# Designing a minibinder against a putative gamma-glutamylcyclotransferase

A phenylalanine on one of the target's helices offers both its ring and its backbone to the starting design, an 89-residue minibinder. The target is a putative gamma-glutamylcyclotransferase from Thermomonosporaceae. Every structure and binding effect here is computed, and none is measured.

Target sequence: MASSNGDDRRARAAGAGAGDGARDEREGLFVYGTLRFPEVLAVLLGRVPRLEPARAPGWRVRALPGVVYPGLVPDPACTADGTLILGLSEAEQRLLDAFEGDLYERRRLALEDGRHGWAYIWRGRTEPRDWDLAGFAERHLAAYVDGCRIWRARHERAMGLGREDHRAVLRGVARGGPDSPGIGAEHERGMEPRA

Starting binder: MSLLEELIRRALGNPNYYKEKFVIFELVSELSPEQRAEVVREVREAKRRGEIAEDKEERRKRIREAEGEEDLKIELILYALAQLVAELQ

Here is the predicted structure of the unmutated complex.
């Protein structure tokens, strides 16, 4: 739900920051893993939003079993390094929520500099090691960005086109028109498998 | 083996599992309309049998309780399939 906690009190307490501070009234999104990369944000959002360094005391960024993306978990002895994304619209926030899915719990965190930010919290098991940001960038980022681009195309078409163009959305790369015979056609030829 | 089971098996075999949605999206995109309809039906049946959680909090609980890499991957794959099927409706 869109109950953002970036109210006027926060903006006024900060003295409305820079002259553009009014556009940043919402509390930001604290990201610590794959969303820290501008390349990922660019393909998901169509732009790179305002990014500022941030740290979250009491949290730790851990590797997850068998997947390349991390989880943020409580750890009173640690401070998680991250990035605060500012100026996200409601539509952009909903898109990122859809991208992260229900796998994570959204939670408001206190940041080291006194600000607050929303974060995607992992509640499952983790590996007994910290997530390796530099290693991810080196080994996985390019393929991950490609996956994000394809996911975004599918998501955007699903939101705009409904059910009749599902195959084109699922392929993403094909960019075929809604009338592609192998996808939405209901007559006998359209029912035959591609095999 | 059912088409759903085959999709799960193929997704589990991906050695560089970047995100379950990416893998499932690609695999389902190669299916014919008849095969997609079969997957939708199988996912609905799996939901009725309780093999795929229908509720968001139940999905999170199963992910939290997964005991190892393969079990976590299976839960993530099932979640991605359930989400994809919901989008096809």
């Amino acid at each position: 739900m869109a109950s953002s906690n970036g109210d006027d009190r926060r903006a006024r307490a900060a003295g409305a920051g820079a002259g553009d501070g009014a556009r940043d009234e919402r509390e930001g999104l604290f990201v610590y893993g794959t969303l820290r990369f501008p390349e990922v944000l660019a393909v998901l959002l169509g732009r790179v939003p305002r990014l500022e360094p941030a740290r979250a005391p009491g949290w730790r960024v851990r590797a997850l079993p068998g997947v390349v993306y991390p989880g943020l978990v409580p750890d009173p002895a640690c401070t998680a390094d991250g990035t605060l994304i500012l100026g996200l619209s409601e539509a952009e926030q909903r898109l990122l929520d859809a991208f992260e899915g229900d796998l994570y719990e959204r939670r408001r965190l206190a940041l080291e500099d006194g600000r607050h930010g929303w974060a995607y919290i992992w509640r499952g098991r983790t590996e007994p090691r910290d997530w390796d940001l530099a290693g991810f960038a080196e080994r996985h980022l390019a393929a991950y960005v490609d996956g994000c681009r394809i996911w975004r195309a599918r998501h955007e078409r699903a939101m705009g086109l409904g059910r009749e163009d599902h195959r084109a959305v699922l392929r993403g790369v094909a960019r075929g028109g809604p009338d592609s015979p192998g996808i939405g056609a209901e007559h006998e030829r359209g029912m035959e498998p591609r095999a | 083996m059912s088409l759903l089971e085959e999709l799960i098996r193929r997704a589990l075999g991906n050695p560089n599992y970047y995100k379950e949605k990416f893998v499932i999206f690609e695999l389902v995109s190669e299916l014919s309309p008849e095969q997609r309809a079969e997957v939708v039906r199988e996912v609905r049946e799996a939901k009725r049998r309780g093999e795929i959680a229908e509720d968001k909090e139940e999905r999170r609980k199963r992910i939290r309780e997964a005991e190892g890499e393969e079990d976590l991957k299976i839960e993530l794959i099932l979640y991605a399939l359930a989400q994809l099927v919901a989008e096809l409706q």

Each step edits the running best and is compared with it.

## Step 1

Is Y to Q at binder position 18 predicted to improve the fit?

Result: Yes, modelled binding improves greatly. In this loop, tyrosine rests against target V68, H140 and A143. With a shift in pose, glutamine hydrogen-bonds to the backbone of target H140 and Y144, while its own backbone pairs with target V68. Its slender amide probably reaches groups that the ring cannot. The edit is kept.

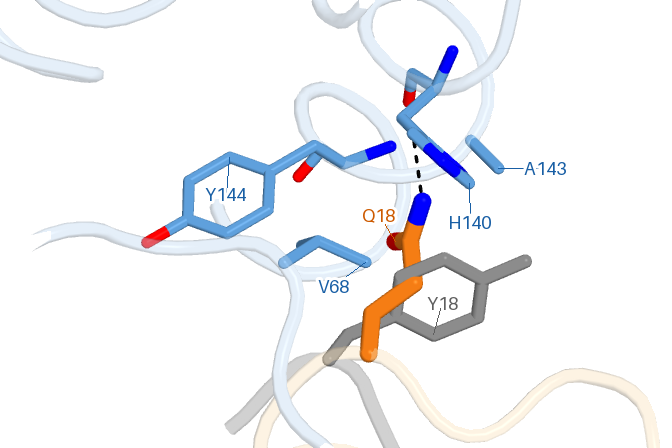
Y to Q at 18 beside target V68, H140, A143 and Y144, with the old side chain gray, the new orange and the target blue. In every panel, a dashed line is a polar contact in that particular model; only those that persist from model to model count as bonds in the text.

## Step 2

Are Q to E at position 18 and R to S at 64 together neutral?

Result: No, they are predicted to be very detrimental. Glutamate hydrogen-bonds to target H140 but loses glutamine's backbone bonds, plausibly because a carboxylate cannot donate to carbonyls. Serine, in binder helix 4, still touches target R123. Neither edit is isolated, and both are dropped.

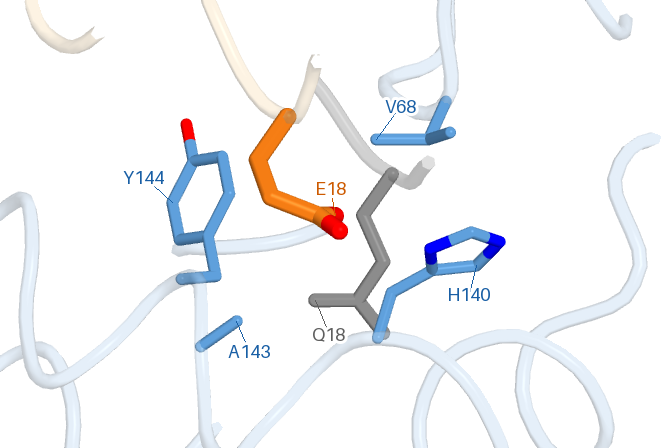
Q to E at 18, with target V68, H140, A143 and Y144.

## Step 3

True or false: L to A at position 88 weakens predicted binding.

Result: True, and by a lot. Leucine, late in binder helix 5, only grazes target R154, while alanine meets target L170. The pose moves, and binder Q18 loses its bonds to target V68 and H140. The local contacts do not explain so large a loss. Leucine stays.

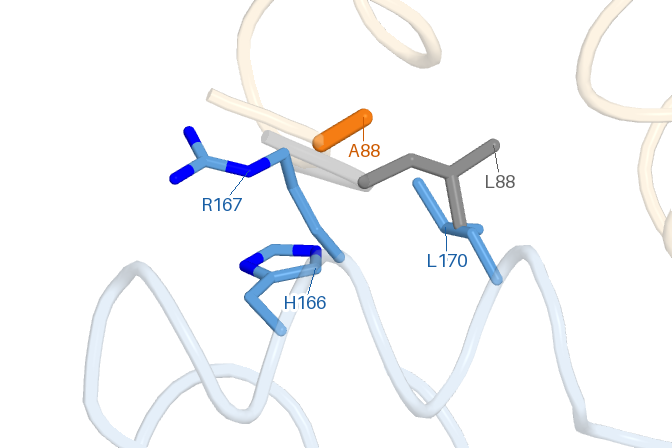
L to A at 88, the old binder overlaid on the new pose, with target H166, R167 and L170.

## Step 4

Do E to N at position 30 and L to A at 88 tend to improve or spoil predicted binding?

Result: They spoil it badly. Position 30, in binder helix 2, goes from no lasting contact to brushing target S180, and binder A88 finds no steady partner. Binder Q18 again loses backbone bonds. The alanine is costly alone, so asparagine's effect is unclear. Neither is kept.

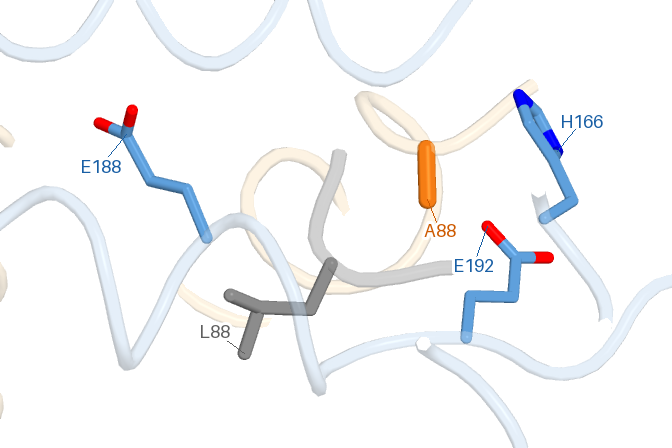
L to A at 88, the old binder overlaid on the new pose, with target H166, E188 and E192.

## Step 5

Do I to F at position 63 and Q to H at 83 improve the modelled fit?

Result: No, predicted binding worsens. In binder helix 4, isoleucine lies against target W122, whereas the bulkier phenylalanine meets target L103. In helix 5, histidine gives up glutamine's faint touch on target D102. Either edit could be responsible, and both are discarded.

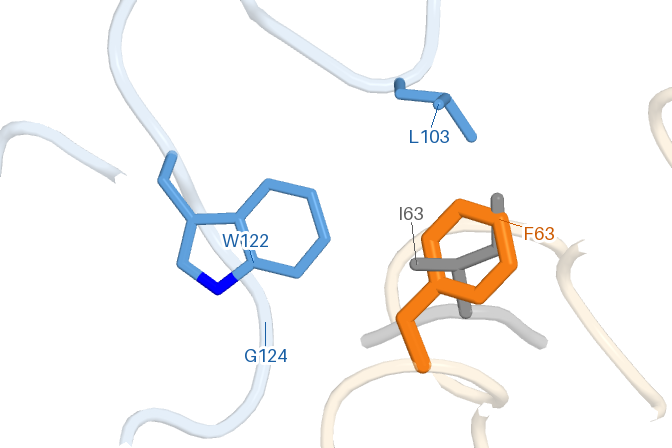
I to F at 63, with target L103, W122 and G124.

## Step 6

Is E to Q at position 20 neutral for binding?

Result: No, the predicted harm is large. Glutamate, in binder helix 2, lies against target Y69 and hydrogen-bonds to it. Glutamine makes no lasting contact, and nearby binder Q18 loses its backbone bonds. A carboxylate is the stronger acceptor for a tyrosine hydroxyl, which may steady this whole stretch. Glutamate stays.

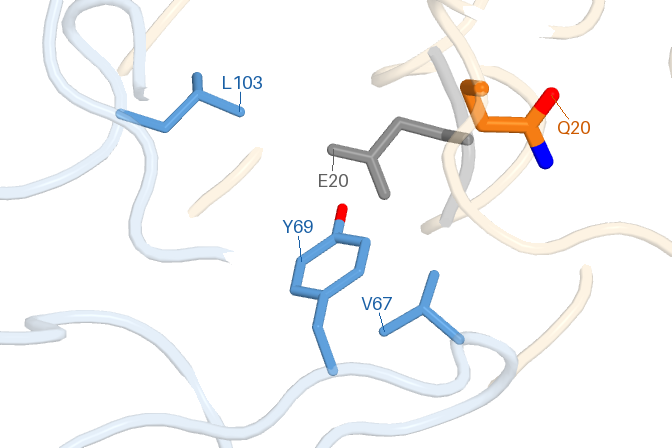
E to Q at 20, with target V67, Y69 and L103.

## Step 7

True or false: F to N at position 22 with E to A at 87 makes a weaker binder.

Result: True, it is predicted to be far weaker. Phenylalanine, in binder helix 2, nestles among target F99, Y144, G147 and C148, and glutamate, in helix 5, touches target A158. The variant cannot be placed reliably, so its contacts are unknown. Losing the ring from a largely nonpolar pocket is the likelier cause, though untested alone. Both edits are dropped.

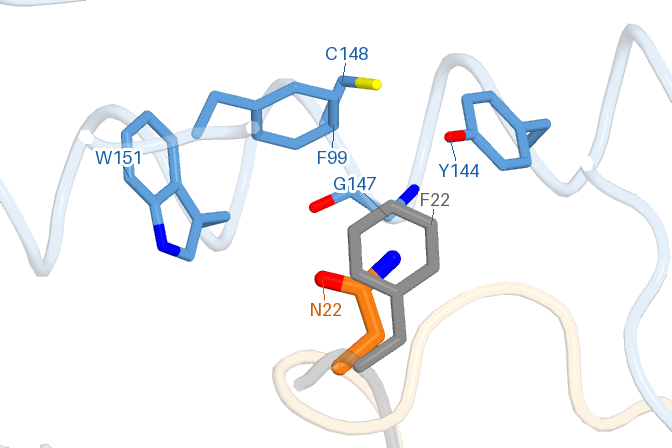
F to N at 22, overlaid on the earlier pose, with target F99, Y144, G147, C148 and W151.

## Step 8

Does L to F at position 72 tend to help or hurt?

Result: It seems to do neither in the predictions. Leucine, in binder helix 5, contacts target P65 and W122. The ring also reaches target L64 and V67, but binder Y17 loses touch with that valine, perhaps offsetting the gain. The running best stands.

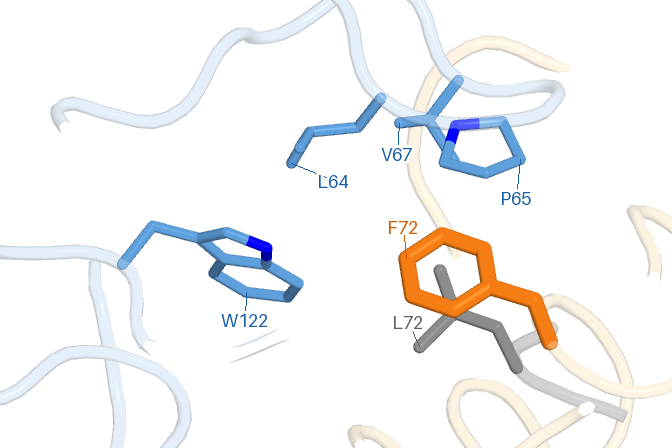
L to F at 72, with target L64, P65, V67 and W122.

## Step 9

Do Q to N at position 18 and L to F at 84 improve complementarity?

Result: No, computed binding worsens. Asparagine keeps the backbone pairing with target V68 but loses target H140, A143 and Y144, suggesting that it is too short. Position 84, in binder helix 5, skims target R154 either way. The contacts point to position 18 without proving it. Neither edit is kept.

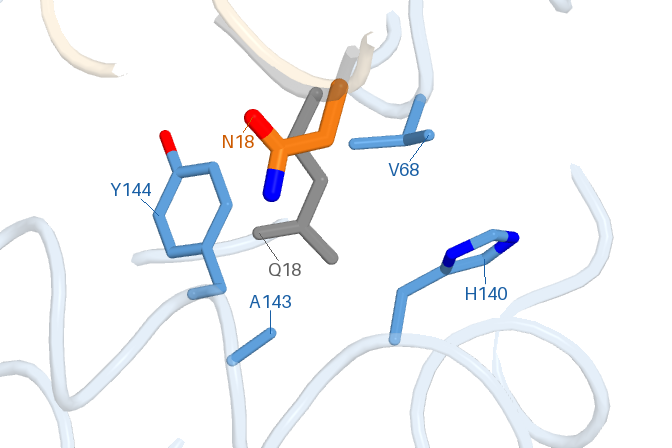
Q to N at 18, with target V68, H140, A143 and Y144.

## Step 10

Is E to M at position 67 a neutral change?

Result: Yes, it is predicted to be about neutral. Both side chains only brush target R125 from a binder loop, so the charge probably contributes little. The edit is not adopted.

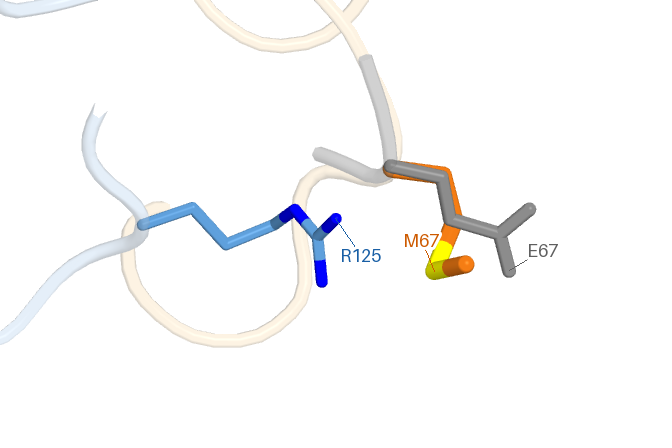
E to M at 67, with target R125.

## Step 11

True or false: I to L at position 63 with Y to H at 79 weakens binding.

Result: False, predicted binding becomes stronger. Position 63 trades contact with target W122 for a backbone-to-backbone bond with target R125. In binder helix 5, tyrosine lies against target D102 and L103. The smaller histidine keeps the leucine contact and hydrogen-bonds to the backbone of target G101. These bonds may outweigh the losses, which include binder R60's bond to target D102. The edits share the credit and are carried forward.

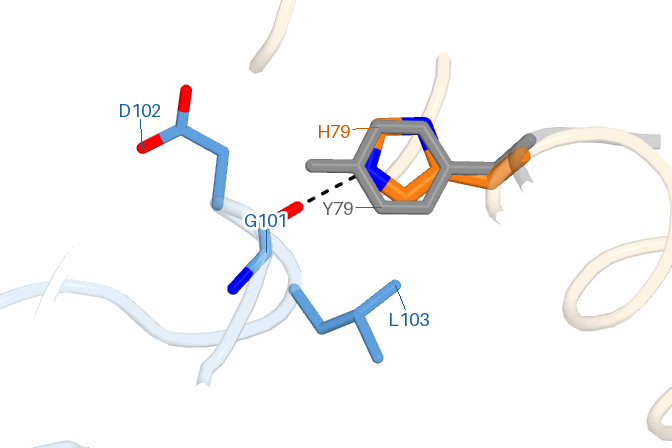
Y to H at 79, with target G101, D102 and L103.

## Step 12

Do Q to L at position 18 and R to E at 64 tend to improve or spoil binding?

Result: They tend to spoil it in the predictions. Leucine retains glutamine's packing and the pairing with target V68, but its side chain cannot hydrogen-bond to target H140 or Y144. Glutamate gains a salt bridge to target R123, which apparently does not compensate. Both are dropped.

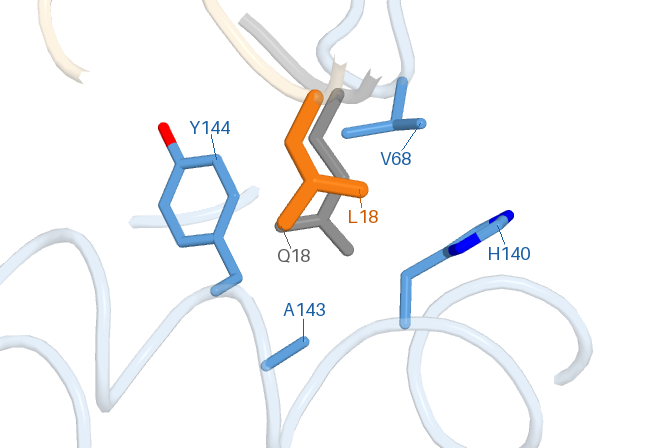
Q to L at 18, with target V68, H140, A143 and Y144.

## Step 13

Do R to Y at position 60 and L to F at 72 improve the fit?

Result: Yes, modelled binding improves. In binder helix 4, arginine bonds to the backbone of target Y104 and lies against target E105 and R123. Tyrosine keeps only the R123 contact, perhaps relieving repulsion between like charges. As the pose shifts, binder E57 forms a salt bridge to that arginine, and binder R64 bonds to its backbone.

Position 72 widens its reach from target P65 to include L64, W122 and R125. That edit is neutral in step 8, but on a different background, so tyrosine cannot take sole credit. Both are kept.

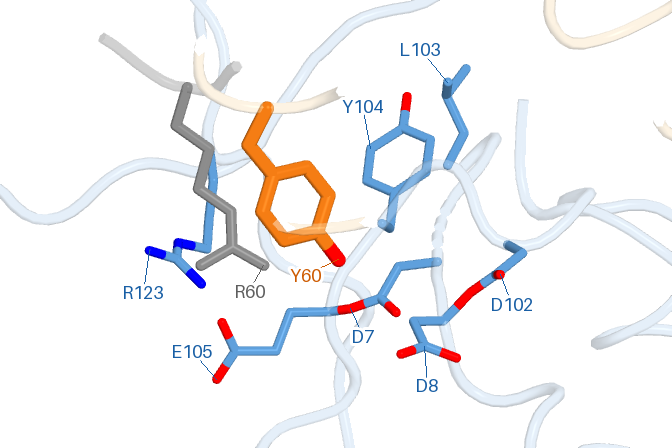
R to Y at 60, with nearby target residues including Y104, E105 and R123.

## Step 14

Is L to Y at position 76 neutral?

Result: No, it is predicted to be highly detrimental. Leucine, in binder helix 5, sits against target L103. Tyrosine keeps that contact and adds a hydrogen bond to target Y69, but the pose moves and binder Q18 loses its backbone bonds. The larger ring may push the binder out of register. Leucine stays.

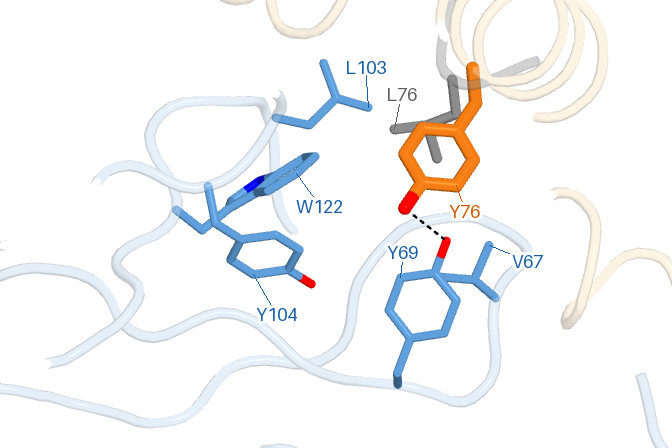
L to Y at 76, with target residues including Y69 and L103.

## Step 15

True or false: E to Q at position 30 with E to M at 67 weakens binding.

Result: False, predicted binding barely shifts. Position 30 has no lasting target contact in either form, and position 67 still just grazes target R125. Binder H79 loses its bond to target G101 without evident net cost. Neither edit is adopted.

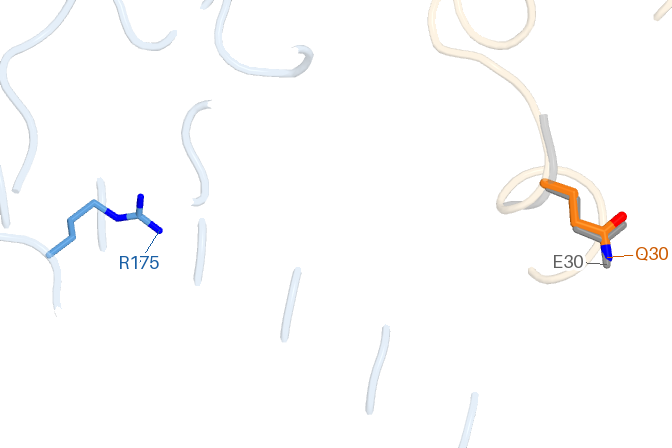
E to Q at 30, with target R175.

## Step 16

Does R to T at position 59 tend to improve or spoil binding?

Result: It severely spoils predicted binding. Arginine, in binder helix 4, forms a salt bridge with target D102 and bonds to its backbone. Short, uncharged threonine touches target L103 instead, and binder Q18 loses its backbone bonds too. The charge pair probably helps position the whole binder. Arginine stays.

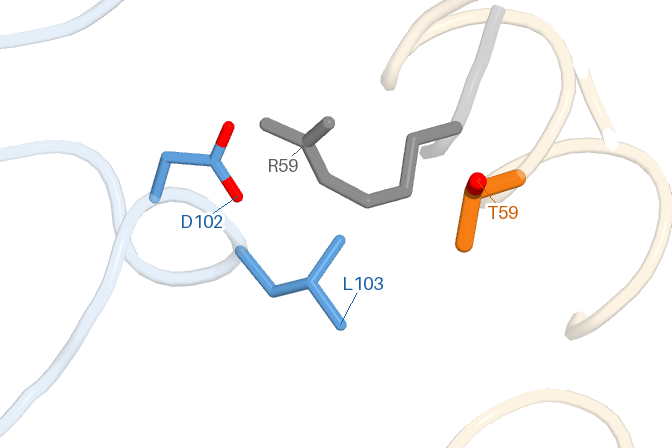
R to T at 59, with target D102 and L103.

## What this target wants

The best design comes from step 13 and is predicted to bind far better than the start. It carries Y to Q at 18, R to Y at 60, I to L at 63, L to F at 72 and Y to H at 79.

Final binder: MSLLEELIRRALGNPNYQKEKFVIFELVSELSPEQRAEVVREVREAKRRGEIAEDKEERYKRLREAEGEEDFKIELILHALAQLVAELQ

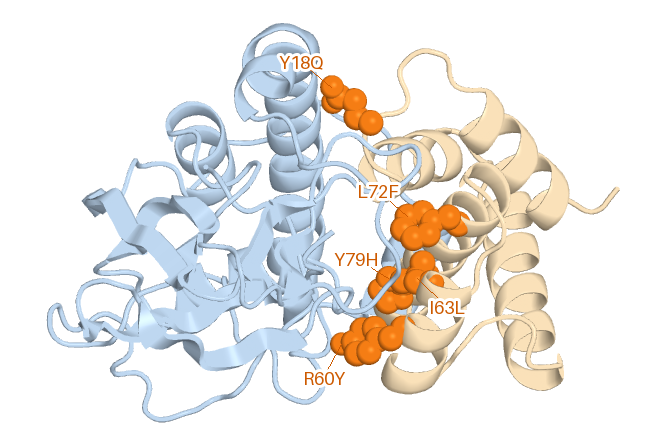
The final complex, with the target pale blue, the binder pale orange and the changed side chains as orange spheres.

The predictions favor glutamine at binder position 18, long enough to reach the backbone of target H140 and Y144 and able to donate hydrogen bonds. They favor a carboxylate at binder 20 for target Y69, arginine at binder 59 for target D102 and, less certainly, an aromatic ring at binder 22 for the pocket by target F99.

Binder Y60 with F72, and L63 with H79, are favored as pairs along the target's loops. Binder positions 76 and 88 do better with leucine than with the replacements tried, while removing charge at 67, alone or with 30, changes little.

Above all, the predictions argue against edits that disturb binder Q18. Its backbone bonds break in most of the large losses, even when the edit lies far along the chain and makes new contacts of its own.